# Mutational design of a nanobody against a Bacillaceae phage protein

The target, a phage protein from Bacillaceae or possibly one domain of it, has the sequence: MGGRPQKEWAIYKGDQFVFMGTTNECAKELGVHPDTIRFYSTPIYKKRLEKRGNLDNSTVVVDLGEVQEND

The starting binder is a 123-residue nanobody: QVQLQESGGGLVQAGGSLRLSCAASERTFSKYITGWFRQAPGREREFLAQISRTGRVTYYAESVKDRTTISRDNAKNTVYLEMNNLNADDTGIYFCAAARRGSRASEESYDYWGQGTQVTVSS

Predicted structure:
């Protein structure tokens, strides 16, 4: 019996691919809380990066959709 | 544990295309990130492409991204690799692999491996 579905993400540093995984897998990979992964994917975070003009050195997260997985 | 079997290899003319299939033994194949690698004689195994569990997102090695497509059909427990405009440097054994966890697009991310299928490109 599995847990609730988790979204999948692709993690980029600037334009370089780093990692593909679920919310929890990405959080573990980056050493952050799962909520931080979700925040990195938000328009608010992306808008802040654009205002600072530093997108090339920043973490960008792409939402891949949901996957059935045990937590 | 998932068992993987590649098919679709063989002799291909330079400038031609290949389409490989990776079939999984169990319905749980859709729970894995799946990737393709290849190994030329005397070289280390090389990452080519990977695809998310749902199939919605892919990532390709820079050297092949312009001529390579990875896809999956979870209803058939199968992942595919298509590569166009082949040349002699594409000769080698092609492996599919499955990762239980997330992937850095590296050999170490993958837990289960097929036996490989030979692709030979002739001029």

Numbering is sequential along each chain rather than by antibody convention. All structures and binding outcomes are predictions, with no experimental measurements behind them.

On the target, the site combines hydrophobic strand residues (Ala10, Tyr12, Phe17, Val18, Phe19, Met20, Leu64) with acidic ones: strand Glu8, helical Glu25 and Glu29, and the tail from Glu66 to Asp71. Each design mutates the reference, meaning the best binder so far. Residues belong to the binder unless assigned to the target.

## Val57Met+Ser103Ala

Val57 in CDR2 packs against target Leu64, while Ser103 in CDR3 forms a backbone-to-backbone hydrogen bond with target Met20. Against the starting reference, predicted binding is stronger, and this design replaces it.

Met57 additionally reaches target Ala10, Phe17 and Met20, and Ala103 keeps the backbone bond. Fuller coverage of this hydrophobic patch plausibly outweighs the packing lost at Arg104 and Ala105.

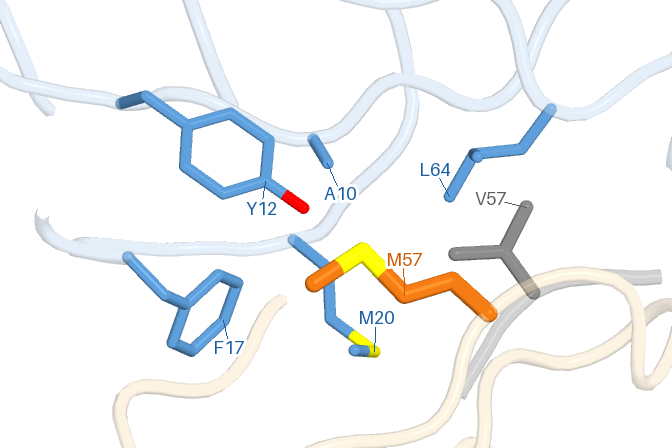
Val57Met beside target Ala10, Tyr12, Phe17, Met20 and Leu64, with the old side chain gray, the new one orange and the target blue. Here and below, any dashes link polar atoms that lie close in one sampled model; the discussion ignores those that don't recur across predictions.

## Ile33Val+Arg56Asp+Arg100Ser

Ile33 in CDR1 rests on target Met20, Arg56 in CDR2 leans on target Leu64, and Arg100 in CDR3 grazes target Glu25. The mutations leave the modelled hold about as it was, so the reference stays.

Val33 retains its contact, Asp56 and Ser100 scarcely meet the target, and Lys31 gains a salt bridge to target Asp71. Neither arginine seems essential.

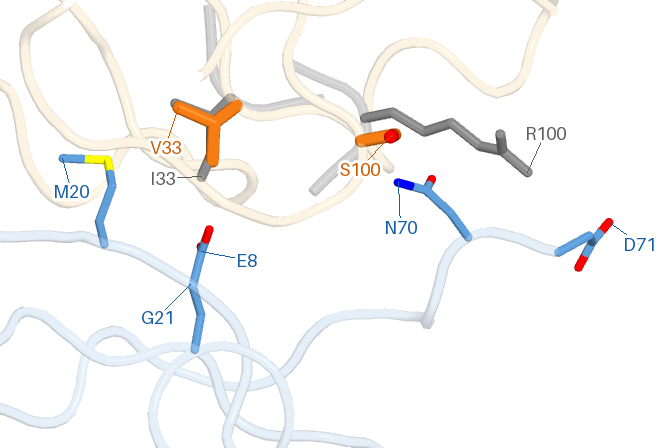
Ile33Val and Arg100Ser with target Glu8, Met20, Gly21, Asn70 and Asp71.

## Tyr32Ser+Arg56Met+Arg100Gly

Tyr32 in CDR1 has no stable contact; the two arginines lie by target Leu64 and Glu25. Predicted affinity is much the same, and the reference stands.

Met56 takes over the packing on target Leu64, while positions 32 and 100 remain peripheral, suggesting that these side chains matter little.

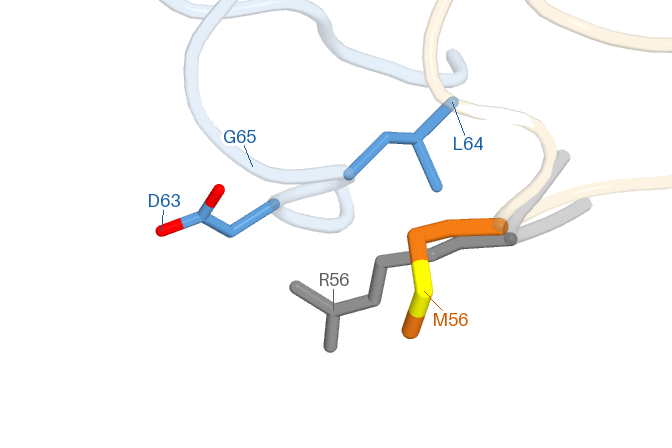
Arg56Met with target Asp63, Leu64 and Gly65.

## Arg56Gln+Ala99Glu+Ala103Tyr

Arg56 contacts target Leu64, Ala99 in CDR3 makes no lasting contact, and Ala103 bonds to the backbone of target Met20. This variant is predicted to be far less able to bind and is discarded.

Gln56 preserves its contact. Tyr103 keeps the backbone bond and settles on target Phe17, but Gln50, Met57 and Tyr59 each lose a packing partner. The new ring may crowd the patch, although Glu99, an acid introduced opposite an acidic target, could also contribute.

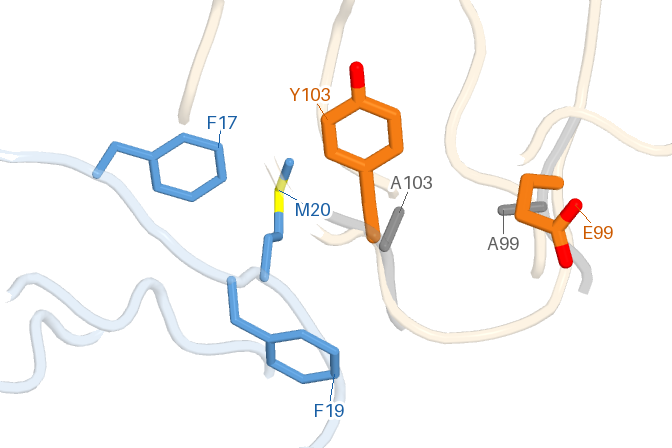
Ala103Tyr and Ala99Glu with target Phe17, Phe19 and Met20.

## Arg53Ser+Arg101Leu

Arg53 in CDR2 forms salt bridges with target Glu8 and Glu25 and packs against target Glu8 and Val67. Arg101 in CDR3 lies against target Glu25. The modelled binder greatly underperforms the reference and is dropped.

Ser53 hydrogen-bonds to target Glu8 but supplies neither the salt bridges nor the packing; Leu101 still meets target Glu25. Removing two positive charges near these glutamates is the likely cost.

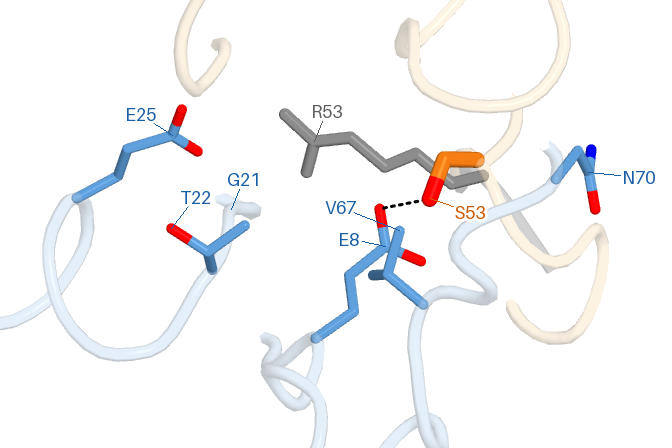
Arg53Ser with target Glu8, Gly21, Thr22, Glu25, Val67 and Asn70.

## Lys31Arg+Arg100Thr+Ser106Asn

Lys31 in CDR1 brushes target Gln68 and Asn70, Arg100 skims target Glu25, and Ser106 in CDR3 has no regular partner. The mutations improve predicted binding, giving a new reference.

Arg31 lies loosely along target Glu69, Asn70 and Asp71, while the other two positions stay marginal. Arginine suits an acidic tail, but these faint contacts do not explain the gain.

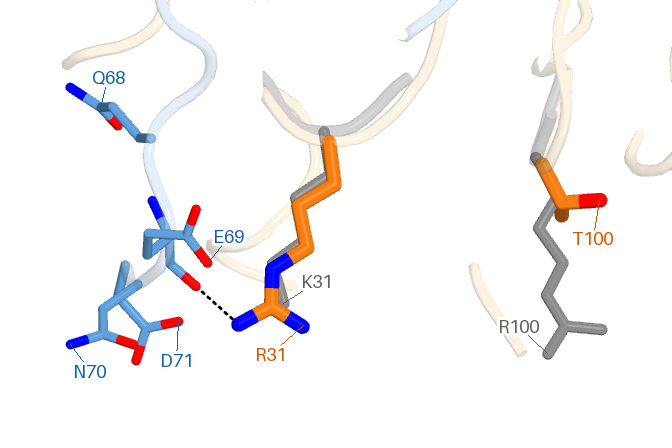
Lys31Arg and Arg100Thr with target Gln68, Glu69, Asn70 and Asp71.

## Thr54Asp+Arg56Thr+Thr100Gly

Thr54 in CDR2 hydrogen-bonds to target Glu8 and the backbone of target Leu64. Arg56 packs on that leucine, and Thr100 just reaches target Glu25. Computed binding is weaker, so the reference remains.

Thr56 gains a bond to the backbone of target Leu64, but Asp54 loses threonine's bonds and sets a negative charge beside target Glu8. Repulsion is the likeliest explanation, since positions 56 and 100 have tolerated other changes.

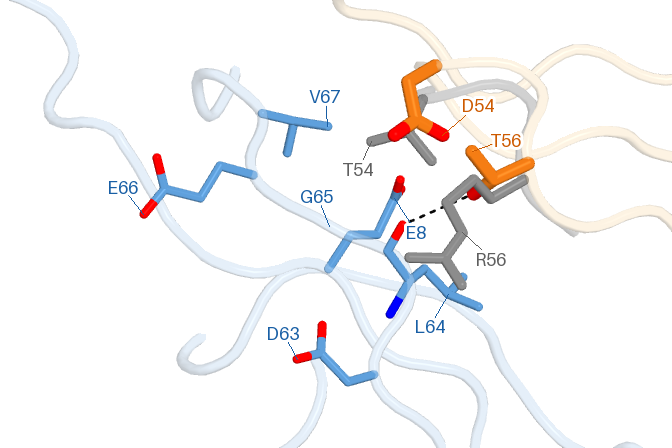
Thr54Asp and Arg56Thr with target Glu8 and the stretch from Asp63 to Val67.

## Thr34Met+Met57Leu+Thr58Ala

Met57 spans target Ala10, Tyr12, Phe17, Met20 and Leu64, whereas Thr34 in CDR1 and Thr58 in CDR2 lack steady contacts. The predicted hold tightens, and this design becomes the reference.

Leu57 touches only target Phe17, Met20 and Leu64, so broader contact is not the reason. The less flexible leucine may fit more economically, or Met34 and Ala58, still without partners, may support the loops indirectly.

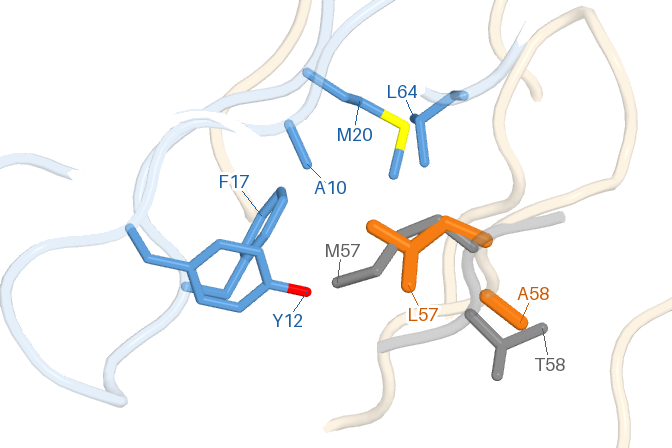
Met57Leu and Thr58Ala with target Ala10, Tyr12, Phe17, Met20 and Leu64.

## Arg27Leu+Arg31Tyr

Arg27 in CDR1 grazes target Asn70, and in the current reference Arg31 forms salt bridges with target Glu69 and Asp71. Expected affinity is roughly unchanged, and the reference is kept.

Leu27 makes a backbone hydrogen bond to target Asn70, and Tyr31 lies against target Val67 and Glu69. These contacts may compensate for the lost charge pairs.

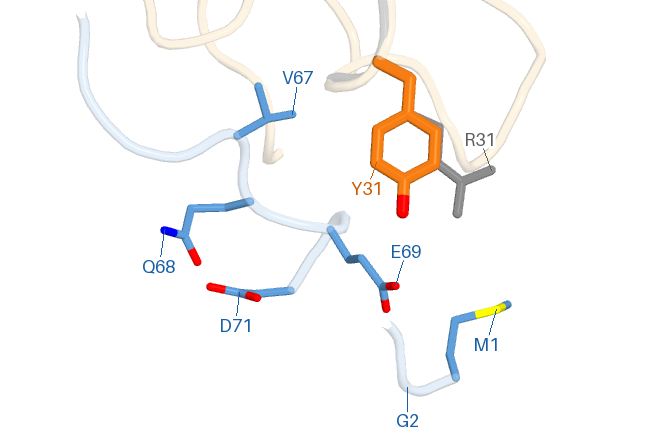
Arg31Tyr with target Val67, Gln68, Glu69 and Asp71.

## Ser30Thr+Ile51Val+Leu57Ile

Ser30 in CDR1 skims the target's tail, Ile51 in CDR2 brushes target Met20, and Leu57 covers the hydrophobic patch. The variant is predicted to bind far less well and is set aside.

Thr30 loses touch and Val51 stays marginal. Ile57 retains only target Leu64, as the original valine did, and Thr54 loses its bonds to target Glu8. Branching next to the backbone probably prevents position 57 from reaching across the patch.

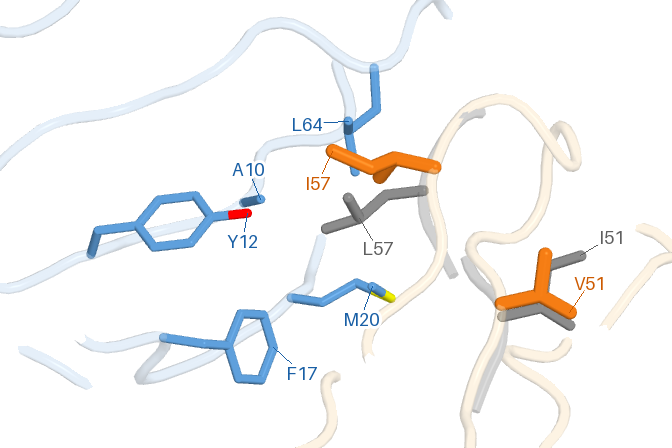
Leu57Ile and Ile51Val with target Ala10, Tyr12, Phe17, Met20 and Leu64.

## Leu57Ala+Thr100Arg+Asn106Ser

Leu57 packs against target Phe17, Met20 and Leu64; Thr100 grazes target Glu25, and Asn106 has no stable partner. The modelled binder underperforms the reference, which is retained.

The two CDR3 reversions remain peripheral. Ala57 reaches only target Leu64, Gln50 leaves target Met20, and Thr54 loses its bonds to target Glu8. An underfilled patch may loosen the rest of CDR2.

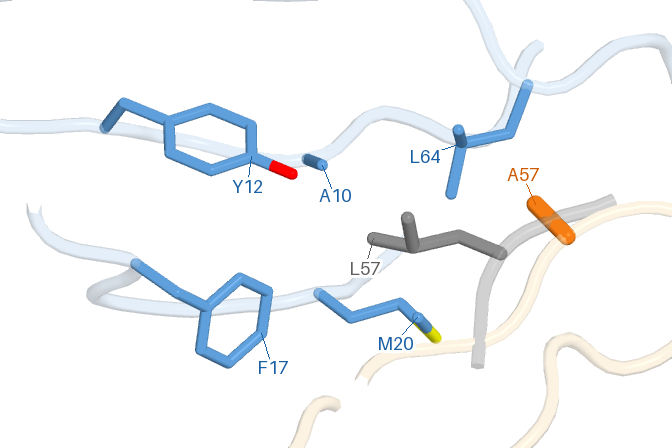
Leu57Ala with target Ala10, Tyr12, Phe17, Met20 and Leu64.

## Arg53Phe+Tyr59Ser

Arg53 bridges target Glu8 and Glu25, while Tyr59 in CDR2 rests on target Phe17. The pair impairs predicted binding and is not carried forward.

Phe53 packs against target Gln6, Glu8, Thr22 and Val67 but cannot form salt bridges. Ser59 hardly reaches target Phe17, and Leu57 slips off target Met20. The added packing apparently fails to offset these losses.

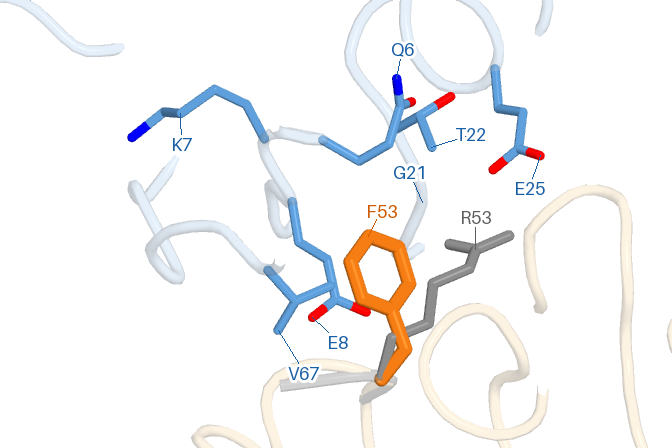
Arg53Phe with target Gln6, Glu8, Thr22, Glu25 and Val67.

## Arg31Pro+Ser52Thr

Arg31 pairs with target Glu69 and Asp71, and Ser52 in CDR2 sits against target Met20. Computed binding is weaker, leaving the reference in place.

Pro31 offers no replacement contact. Thr52 additionally touches target Glu8 and Leu64, but Leu57 loses target Phe17 and Met20. The extra methyl group may displace the leucine, though release of the tail could matter too.

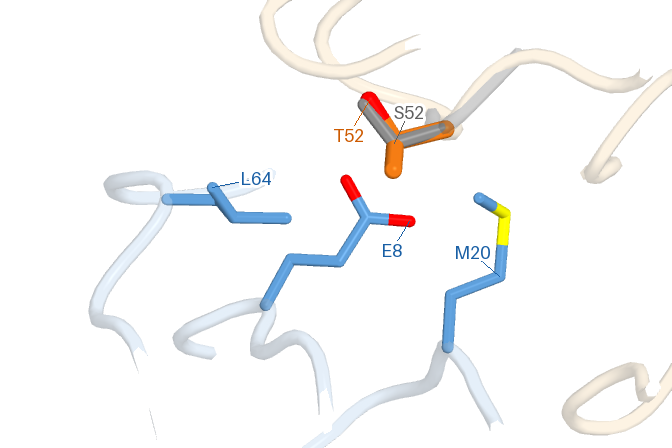
Ser52Thr with target Glu8, Met20 and Leu64.

## Arg31Lys+Leu57Lys+Tyr59Met

Arg31 engages the target's acidic tail, while Leu57 and Tyr59 share target Phe17. The modelled hold becomes looser, and the design is not kept.

Lys31 touches target Asn70 without salt bridges, and Met59 stays on target Phe17. Lys57 hydrogen-bonds to target Tyr12 and keeps target Met20 and Leu64, but leaves the phenylalanine; Thr54 again loses its bonds to target Glu8. A charge probably sits poorly on this nonpolar surface.

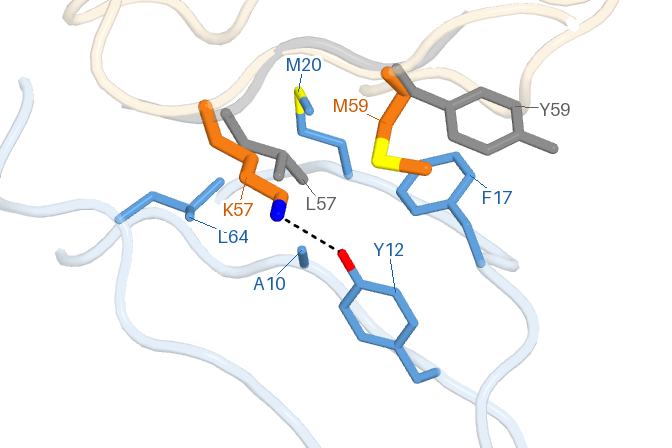
Leu57Lys and Tyr59Met with target Ala10, Tyr12, Phe17, Met20 and Leu64.

## Arg27Thr+Ile33Val+Arg104Ile

Arg27 brushes target Asn70, Ile33 meets target Met20, and Arg104 in CDR3 packs on target Val18 while forming a salt bridge with target Glu29. Predicted affinity is far lower, so the reference stays.

Thr27 gains a backbone bond to target Asn70, Val33 keeps its contact, and Ile104 shifts to target Phe19. Because Ile33Val and a mutation at position 27 appeared in neutral designs, the lost salt bridge is the leading suspect.

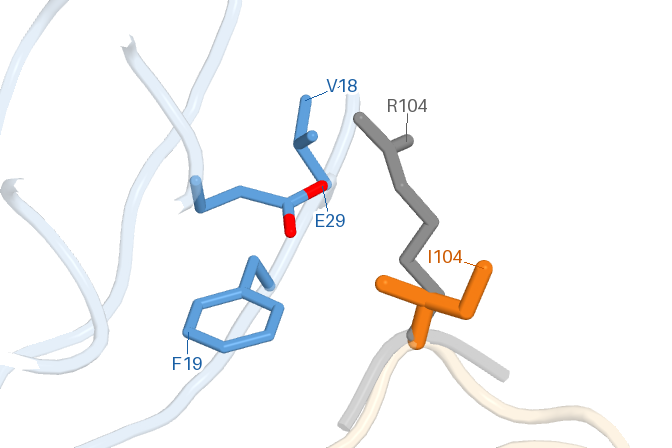
Arg104Ile with target Val18, Phe19 and Glu29.

## Ala58Ser+Thr100Arg

Ala58 lacks a steady contact, and Thr100 only skims target Glu25. The variant is expected to bind about as well as the reference, which remains.

Neither replacement gains a partner. Positive charge seems to add little where it forms no salt bridge.

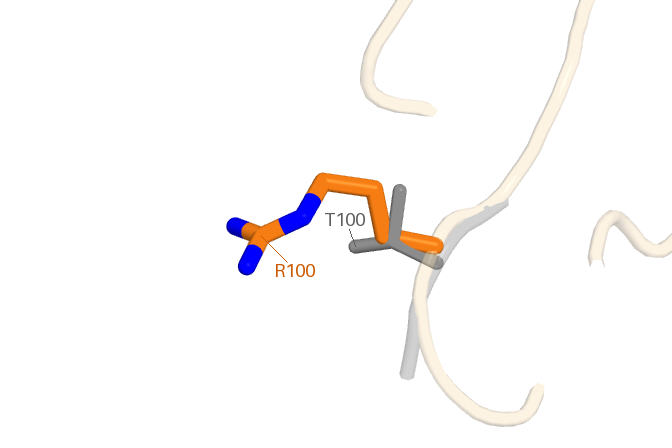
Thr100Arg, with no target residue near enough to be drawn.

## The resulting binder

The best design is the one produced by Thr34Met+Met57Leu+Thr58Ala: QVQLQESGGGLVQAGGSLRLSCAASERTFSRYIMGWFRQAPGREREFLAQISRTGRLAYYAESVKDRTTISRDNAKNTVYLEMNNLNADDTGIYFCAAATRGARANEESYDYWGQGTQVTVSS

Relative to the start, it carries Lys31Arg+Thr34Met+Val57Leu+Thr58Ala+Arg100Thr+Ser103Ala+Ser106Asn. It is predicted to bind far better, and its interface is modelled with confidence.

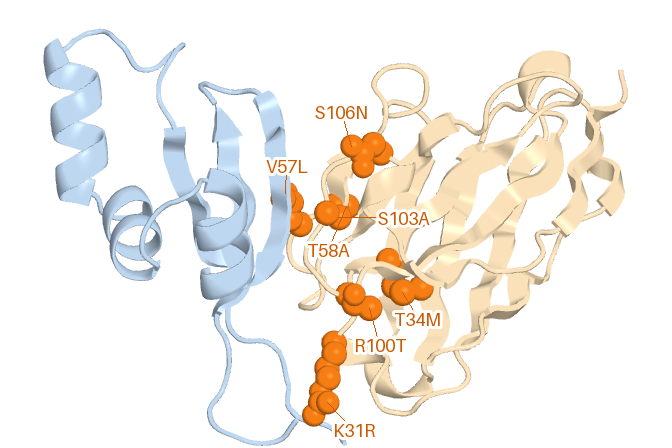
The final complex, with the target pale blue, the binder pale orange and side chains differing from the start as orange spheres.

## What the target wants from a binder

The predictions favor a hydrophobic center flanked by positive charges, although mutations always came in groups and individual roles are inferred. Position 57 does best with leucine or methionine reaching target Phe17, Met20 and Leu64, supported by Ile33, Gln50, a small Ser52 and Tyr59. Arg53 pairs with target Glu8 and Glu25, Arg104 with target Glu29, and Thr54 supplies hydrogen bonds to target Glu8 and Leu64. A small residue at 103 appears to preserve the backbone bond to target Met20 without crowding. The target's tail accepts arginine or tyrosine at 31, while positions 56 and 100 seem permissive.

The predictions disfavor removing Arg53 or Arg104, an acid at 54, bulk at 52 or 103, proline at 31, and a short, beta-branched or charged side chain at 57.